Substitutions in a minibinder designed against a bacterial PIN domain-containing protein

The target was a bacterial PIN domain-containing protein with the sequence: MSGRYLLDTNAIINLLKDENASFKFKDKKGVYFVSIITEMELLSFKDITKQDKIKIKKFLPKSCIININKAIKDKTIELRKKKSIKLPDAVICATAMVKNLTLVSDDERLSKIKGLNIVALSDFVD

The starting binder had the sequence: MSLFAGLSPEQQKIGEEVEREYQEALERSDGSEESEERVLMLRFKTFLVVLKAAIEARRRRRRR

Backbone model:
């Protein structure tokens, strides 16, 4: 059964900084998603040109972007009450939990959240 | 190729291979869930390579 993954923004950035990145992932049939938060962060970089933004919108598939629905909102609020988690991180964790995705993140503070399936970037890439 | 021009030769080759696989998956897609999912995932990988090239070009401009 193929895994379903949510990549956080920092995991994407770190993947791309690797000069030897092969874009081969350990789960050969994996399905990948990003939160709407990640899309907003990528498109809001001040140094990215208008042409770069057009390319991002062209190639980032809309069906891979998960919006904040009521269930994700409610879970985000719940997480924020129980933990000292910044809002963007809480949304991403809530998204993974509500949608049953494995979060790809190197943030060790998030690995302690009960009910969150999380893997490090090194365990995601081949 | 101008799409990946900001990357090393090795990374450009990888990007061209991912893009080729994506185009082939588009041509072979028969509308099944499996074929549409493959197209989607290869497009996502193409997105990552395109983003890498944009980030590398941005980093060079910031160093000036």
């Amino acid at each position: 059964m193929s895994g379903r993954y949510l990549l956080d923004t920092n995991a994407i950035i770190n993947l791309l900084k690797d000069e030897n990145a092969s874009f081969k992932f350990k789960d050969k049939k994996g399905v990948y998603f990003v939160s709407i938060i990640t899309e907003m962060e990528l498109l809001s970089f001040k140094d990215i040109t208008k042409q770069d933004k057009i390319k991002i919108k062209k190639f980032l598939p809309k069906s891979c972007i998960i919006n904040i629905n009521k269930a994700i909102k409610d879970k985000t609020i719940e997480l924020r009450k129980k933990k000292s988690i910044k809002l963007p991180d809480a949304v991403i964790c809530a998204t993974a939990m509500v949608k049953n995705l494995t979060l790809v993140s190197d943030d060790e503070r998030l690995s302690k959240i009960k009910g969150l399936n999380i893997v490090a970037l090194s365990d995601f890439v081949d | 190729m101008s799409l990946f021009a900001g990357l090393s030769p090795e990374q450009q080759k990888i990007g061209e291979e991912v893009e080729r696989e994506y185009q082939e998956a588009l041509e072979r897609s028969d509308g099944s869930e499996e074929s549409e999912e493959r197209v989607l995932m290869l497009r996502f990988k193409t997105f990552l390579v395109v983003l890498k090239a944009a980030i590398e070009a941005r980093r060079r401009r910031r160093r000036r």

All structures and changes in binding described here were computed predictions, not measurements.

The first step was T46W+F47I, in the binder's second helix. T46 lay against target F59, and F47 sat among target L42, I56, F59 and L60. The modeled complex suggested far looser binding than for the starting design, which remained the reference. No reliable pose emerged. Tryptophan may have crowded the interface, or isoleucine may have underfilled it.

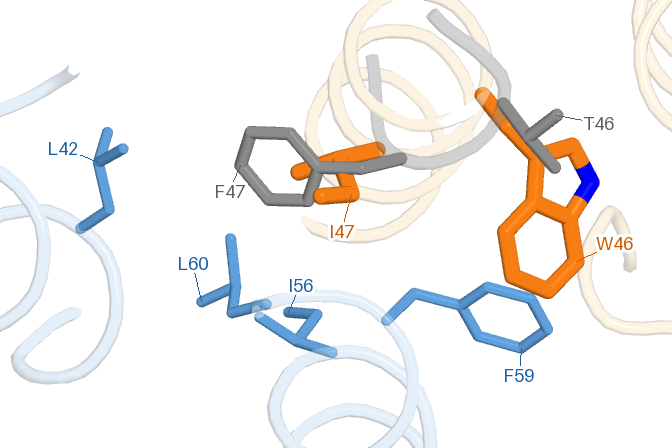
T46W+F47I near target L42, I56, F59 and L60, with old side chains in gray, new ones in orange and target residues in blue. These views use one predicted model apiece and draw its polar contacts as dashes; the text goes by what most predictions agree on, which may be fewer bonds.

L48Y altered a leucine that rested on target F23 and F25. Next to the reference, the variant was predicted to bind much worse, and it could not be placed with confidence. A larger side chain with a polar hydroxyl probably fitted poorly against these two rings.

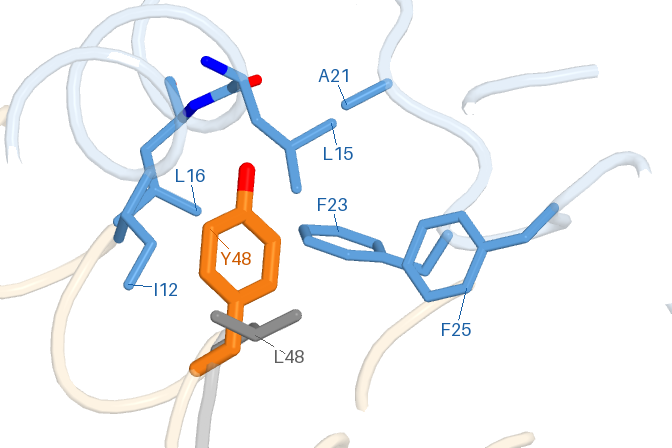
L48Y, laid onto the earlier design's pose, with target L16, F23 and F25.

In M41I+K45R, the methionine had touched target V31 and Y32, while the lysine had hydrogen-bonded to the backbone of target F23 and lain along F25. Predicted binding went down. I41 met target K29 and G30 instead, and R45 kept the hydrogen bond but left F25. Either loss of hydrophobic contact could have been responsible.

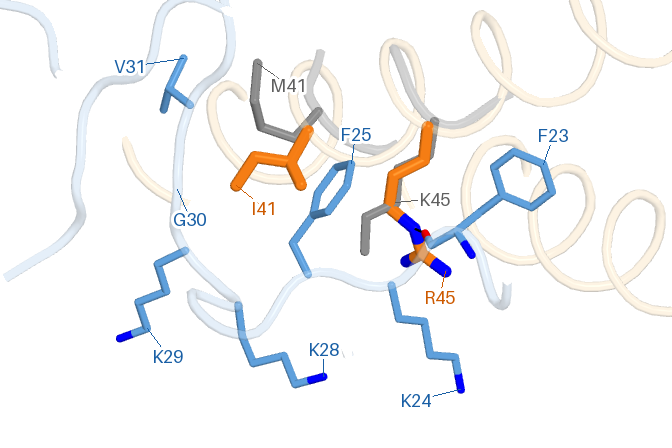
M41I+K45R with target F23, F25, K29, G30 and V31.

F47L changed only the phenylalanine seated among target L42, I56, F59 and L60. Computed binding worsened sharply, and the pose became uncertain. Leucine is also hydrophobic, so this pocket seemed to need the size or flat shape of the ring.

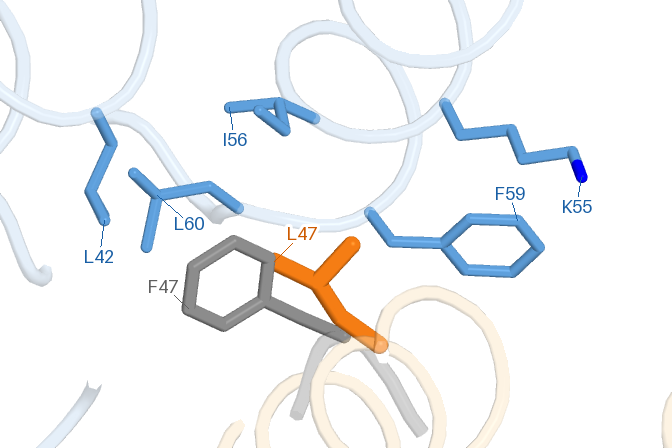
F47L with target L42, I56, F59 and L60.

F47L+L48W paired that substitution with one at the leucine facing target F23 and F25. The binder was now expected to bind far less readily, and no dependable pose was found. Since F47L alone had a similar effect, the result showed only that tryptophan did not compensate.

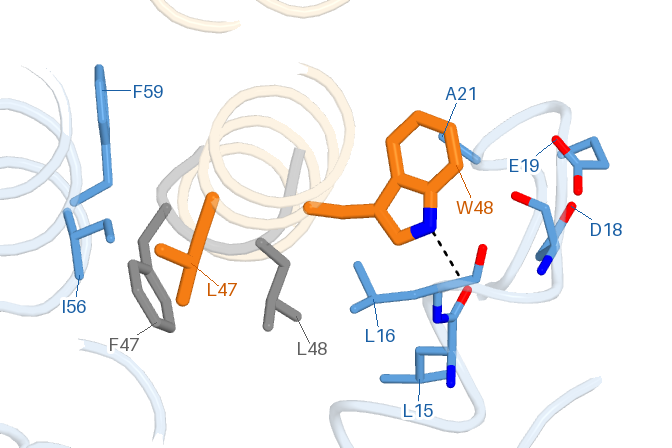
F47L+L48W with target L15, L16, I56 and F59.

F44Y+L48I replaced a phenylalanine lodged among target Y32, V34, L60 and C64, together with the leucine on target F23 and F25. The model indicated a large loosening of binding and gave no trustworthy pose. Burying a hydroxyl or placing a β-branched residue in the helix could each have disturbed the fit.

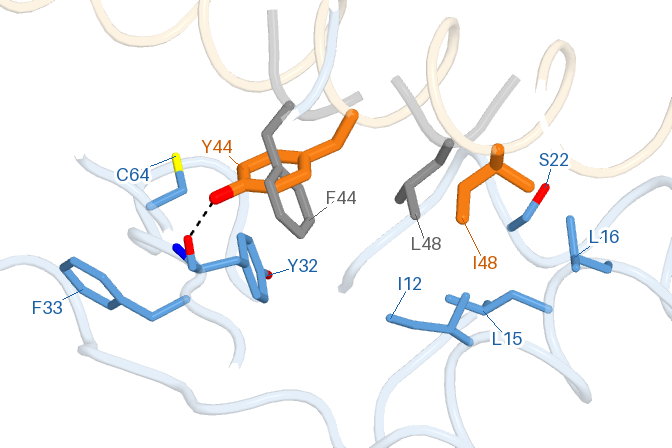
F44Y+L48I with target L16, Y32, F33 and C64.

R43Q+R58S removed two arginines from the second helix. R43 had hydrogen-bonded to the backbone of target K58 and touched P61, while R58 had leaned on target D47. The variant was predicted to bind better and became the reference. Q43 lay against target F59 and P61, S58 still touched D47, and binder E37 gained a hydrogen bond to target S2. Shedding positive charge may have suited this lysine-rich target, although neither substitution could be credited separately.

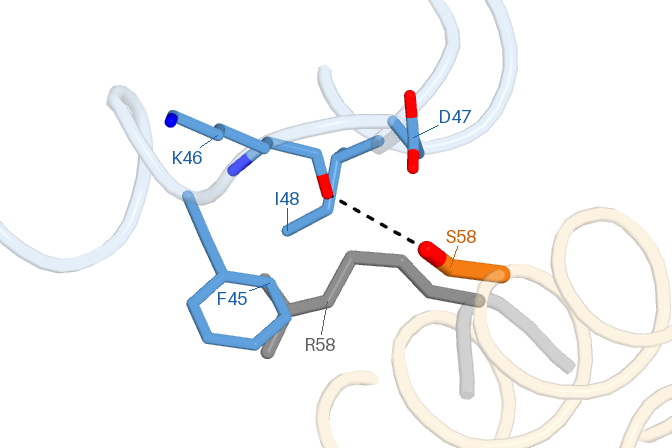
R58S with target F45, K46, D47 and I48.

In K52F+R61S, the lysine had hydrogen-bonded to the backbone of target L16 and D18. The arginine had bonded to the backbone of target D47 and formed a salt bridge with D52. Modeled binding fell steeply. F52 merely touched target L16, and S61 made no stable contact. The loss of these polar anchors was the likely cause, since phenylalanine offers no side-chain donor and serine has little reach.

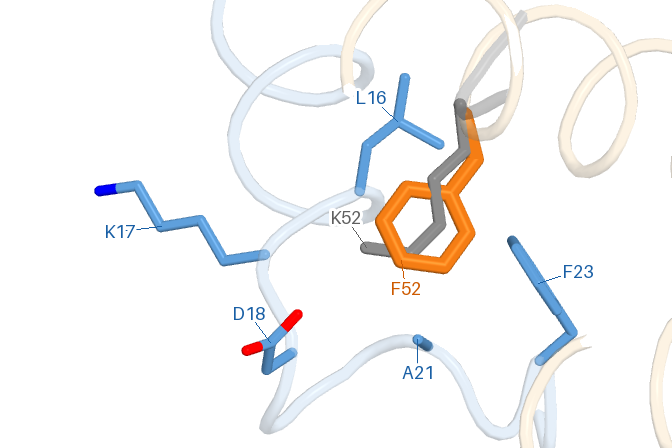
K52F with target L16, D18, A21 and F23.

E19D shortened a glutamate in the binder's first helix that only grazed target F59. Predicted binding improved, and the substitution joined the reference. D19 had no lasting contact with the target, so the local contacts did not explain the gain. A small shift of the helix may have helped, as binder Q11 regained a hydrogen bond to the backbone of target A21 and binder I14 returned to target S22.

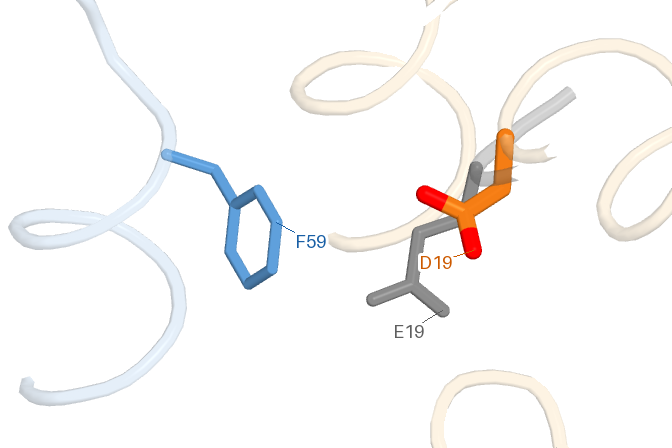
E19D with target F59.

T46V+I55L concerned the threonine on target F59 and an isoleucine that scarcely reached target L16 and I48. The binder was now expected to engage the target more readily, and both substitutions were carried forward. V46 stayed on target F59, and L55 reached target F45. Valine offers a methyl in place of a hydroxyl at about the same size, and leucine branches farther from the backbone, so either may have improved the hydrophobic fit.

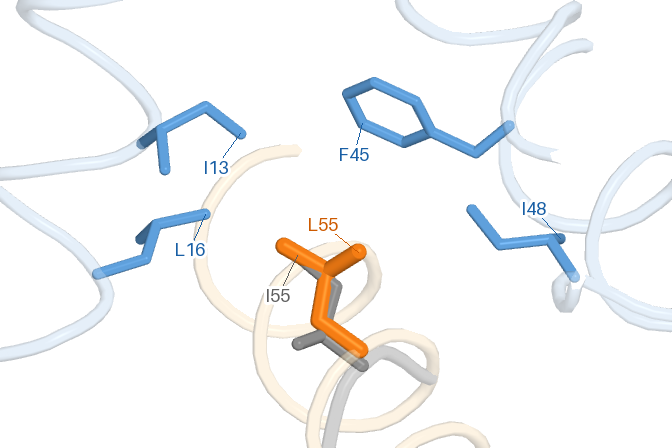
I55L with target I13, L16, F45 and I48.

L40F enlarged a residue that only brushed target P61, S63 and C64. The modeled complex pointed to much looser binding. F40 touched target V31, Y32, F33, S63 and C64, but binder Q11 and I14 lost their hold on the target's A21 to F23 loop. The ring may have won its contacts by displacing the binder.

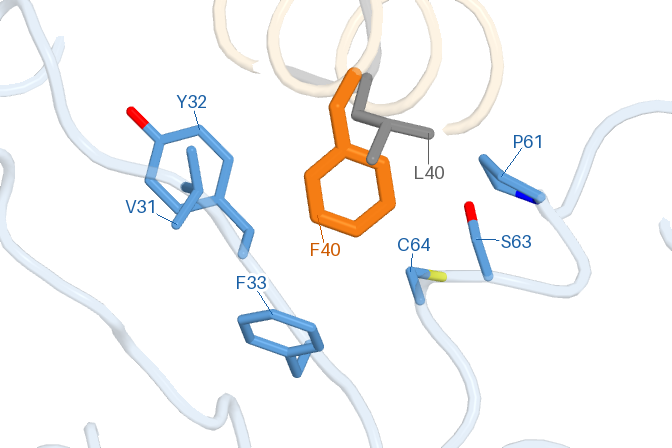
L40F with target V31, Y32, F33, S63 and C64.

S58A removed the hydroxyl from a serine resting on target D47. The variant was predicted to bind about as well as the reference, which was retained. Alanine kept the contact, suggesting that the hydroxyl contributed little.

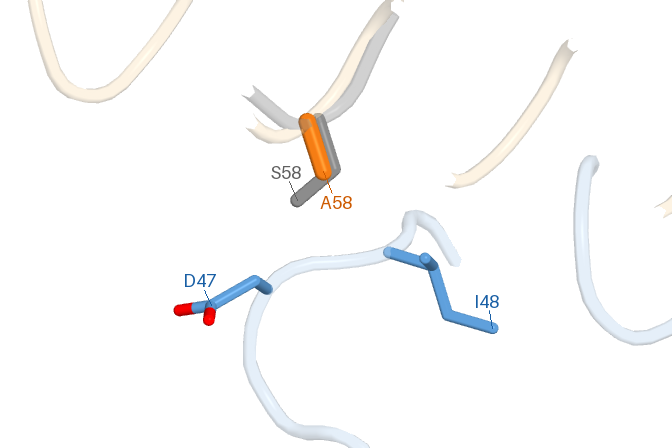
S58A with target D47 and I48.

R62E reversed the charge of an arginine that formed a salt bridge with target D47. Computed binding stayed roughly level, and the substitution was not adopted. E62 sat near the like charge of target D47, and binder R61 lost its salt bridge to target D52. These exposed pairs near the end of the helix apparently counted for little.

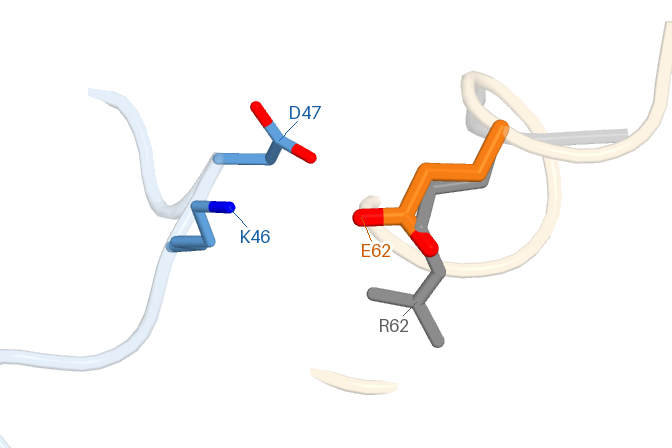
R62E with target K46 and D47.

I14F+L51E changed a first-helix isoleucine on target S22 and F23, and a second-helix leucine set among target L16, L42 and I56. Predicted binding worsened greatly, leaving no credible pose. Burying a carboxylate among hydrophobic side chains is costly and was the likelier cause, although I14F was not tested alone.

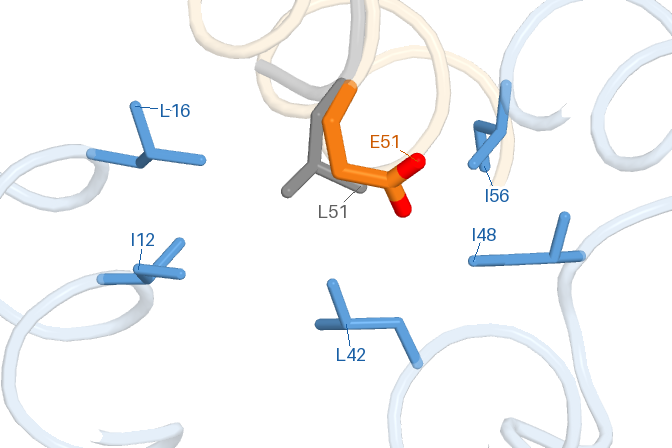
L51E, laid onto the earlier design's pose, with target L16, L42 and I56.

K52L+A53I replaced the lysine bonded to the backbone of target L16 and D18, along with an alanine that had no regular target contact. The binder was expected to bind much less readily. L52 still touched target L16 but could not make the hydrogen bonds, and I53 found no partner. Together with K52F, this suggested that the lysine's amino group mattered, though both variants carried a second substitution.

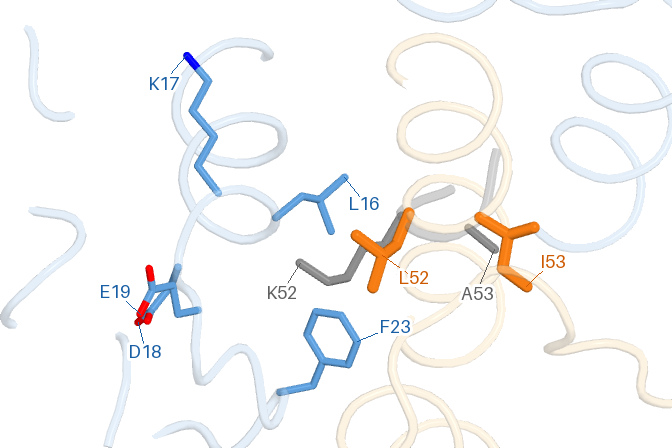
K52L+A53I with target L16, K17, D18 and F23.

M41Y+S58A altered the methionine on target Y32 and the serine on target D47. The model suggested looser binding. Y41 touched target F25, K28 and Y32, and A58 added target I48, but binder Q11 lost its hydrogen bond and binder F44 left target C64. Because S58A alone had been neutral, tyrosine was the probable cause, perhaps fitting less well than the flexible methionine.

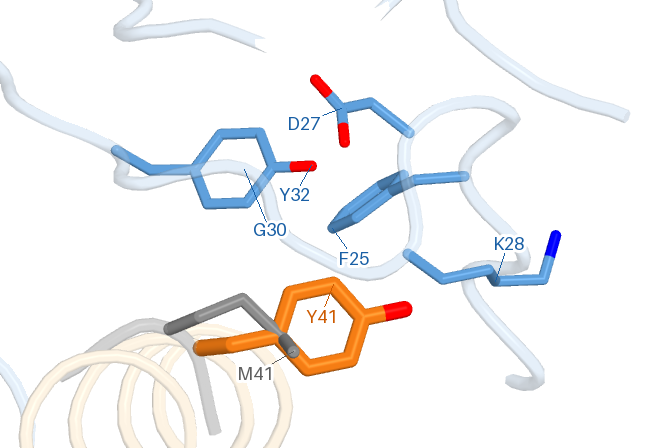
M41Y with target F25, K28 and Y32.

F47W+L55W enlarged the phenylalanine, then lying on target F59 and L60, and the leucine on target F45. The variant was predicted to bind worse than the reference. W47 additionally reached target I12, V34, L42 and I56 and hydrogen-bonded to the I56 backbone, while W55 added target L16 and K17. The broader contacts did not explain the decline, though two bulky rings may have strained the fit.

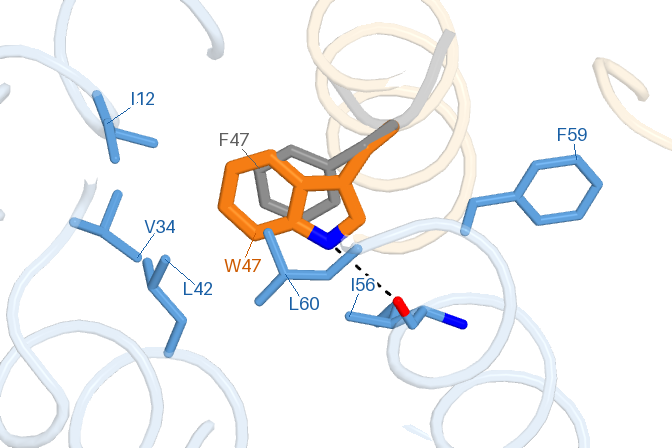
F47W with target I12, V34, L42, I56, F59 and L60.

M41F+L55R again changed the residues facing target Y32 and F45. Modeled binding dropped. F41 touched target F25, K28 and Y32, as tyrosine had, and R55 stayed on target F45, while binder Q11 and I14 lost contacts with the target's A21 to F23 loop. Either the rigid ring or a charge on a hydrophobic patch could have been at fault.

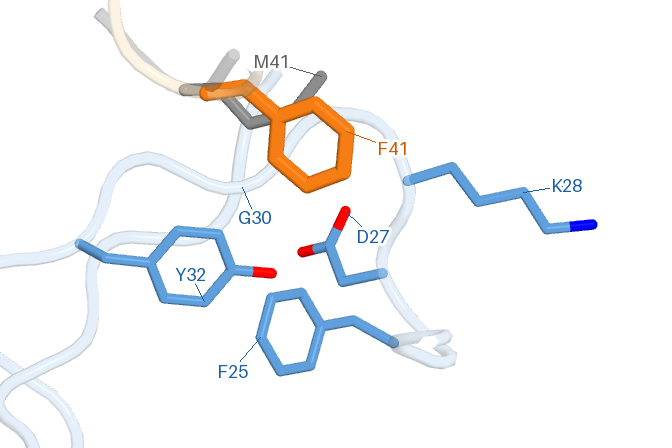
M41F with target F25, K28 and Y32.

E37Q+L55M replaced a glutamate that formed a salt bridge with target R4 and touched V31, and the leucine on target F45. Predicted binding worsened. Q37 kept target V31 but lost the salt bridge, while M55 touched target L16 and F45. The missing charge pair was a plausible cause, although methionine may also have contributed.

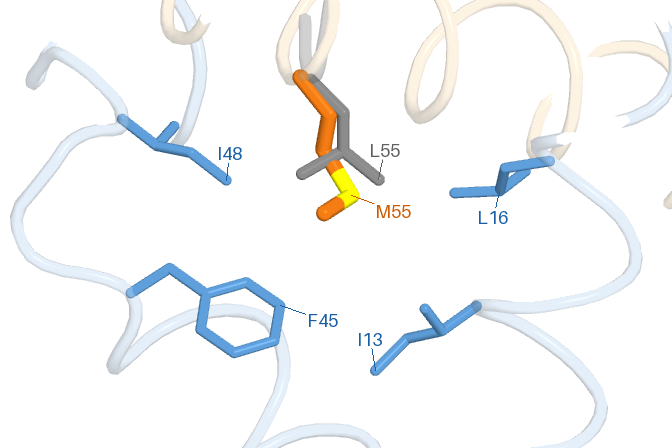
L55M with target I13, L16, F45 and I48.

The best design overall carried E19D+R43Q+T46V+I55L+R58S and was predicted to bind far better than the starting design, with a confidently modeled interface. Its sequence was: MSLFAGLSPEQQKIGEEVDREYQEALERSDGSEESEERVLMLQFKVFLVVLKAALEASRRRRRR

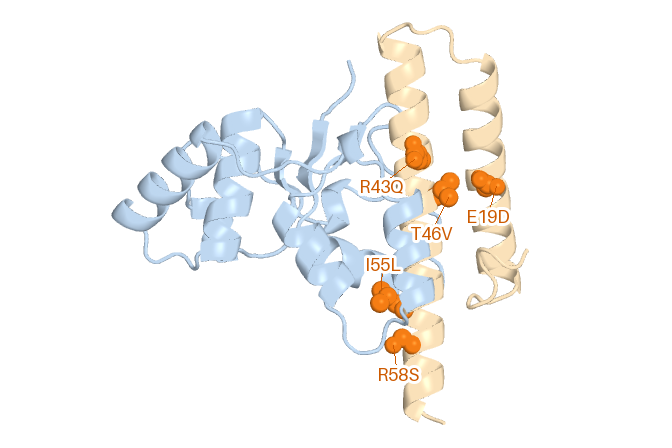
The whole final complex, with the target in pale blue, the binder in pale orange and side chains that differ from the start as orange spheres.

Overall, the predictions favored a closely fitted hydrophobic face on the binder's second helix. At its center were phenylalanine at 44 against target Y32, V34, L60 and C64, phenylalanine at 47 against target F59 and L60, leucine at 48 against target F23 and F25, and leucine at 51 against target L16, L42 and I56. Around these, the preferred design had flexible methionine at 41, small valine at 46 and leucine at 55. Its polar anchors were binder K45 and K52, which bonded to the target backbone, and E37, which paired with target R4. First-helix Q11 and I14 held the target's A21 to F23 loop. Much of this evidence came from paired substitutions.

The predictions tolerated serine or alanine at binder position 58 and either charge at 62. They disfavored a smaller aliphatic residue at 47, aromatic bulk at 40, 41 or 48, and variants that put a charge at 51 or removed the hydrogen-bond donor at 52. Larger side chains often touched more of the target yet lowered predicted binding, so the model favored modest adjustments around an intact core.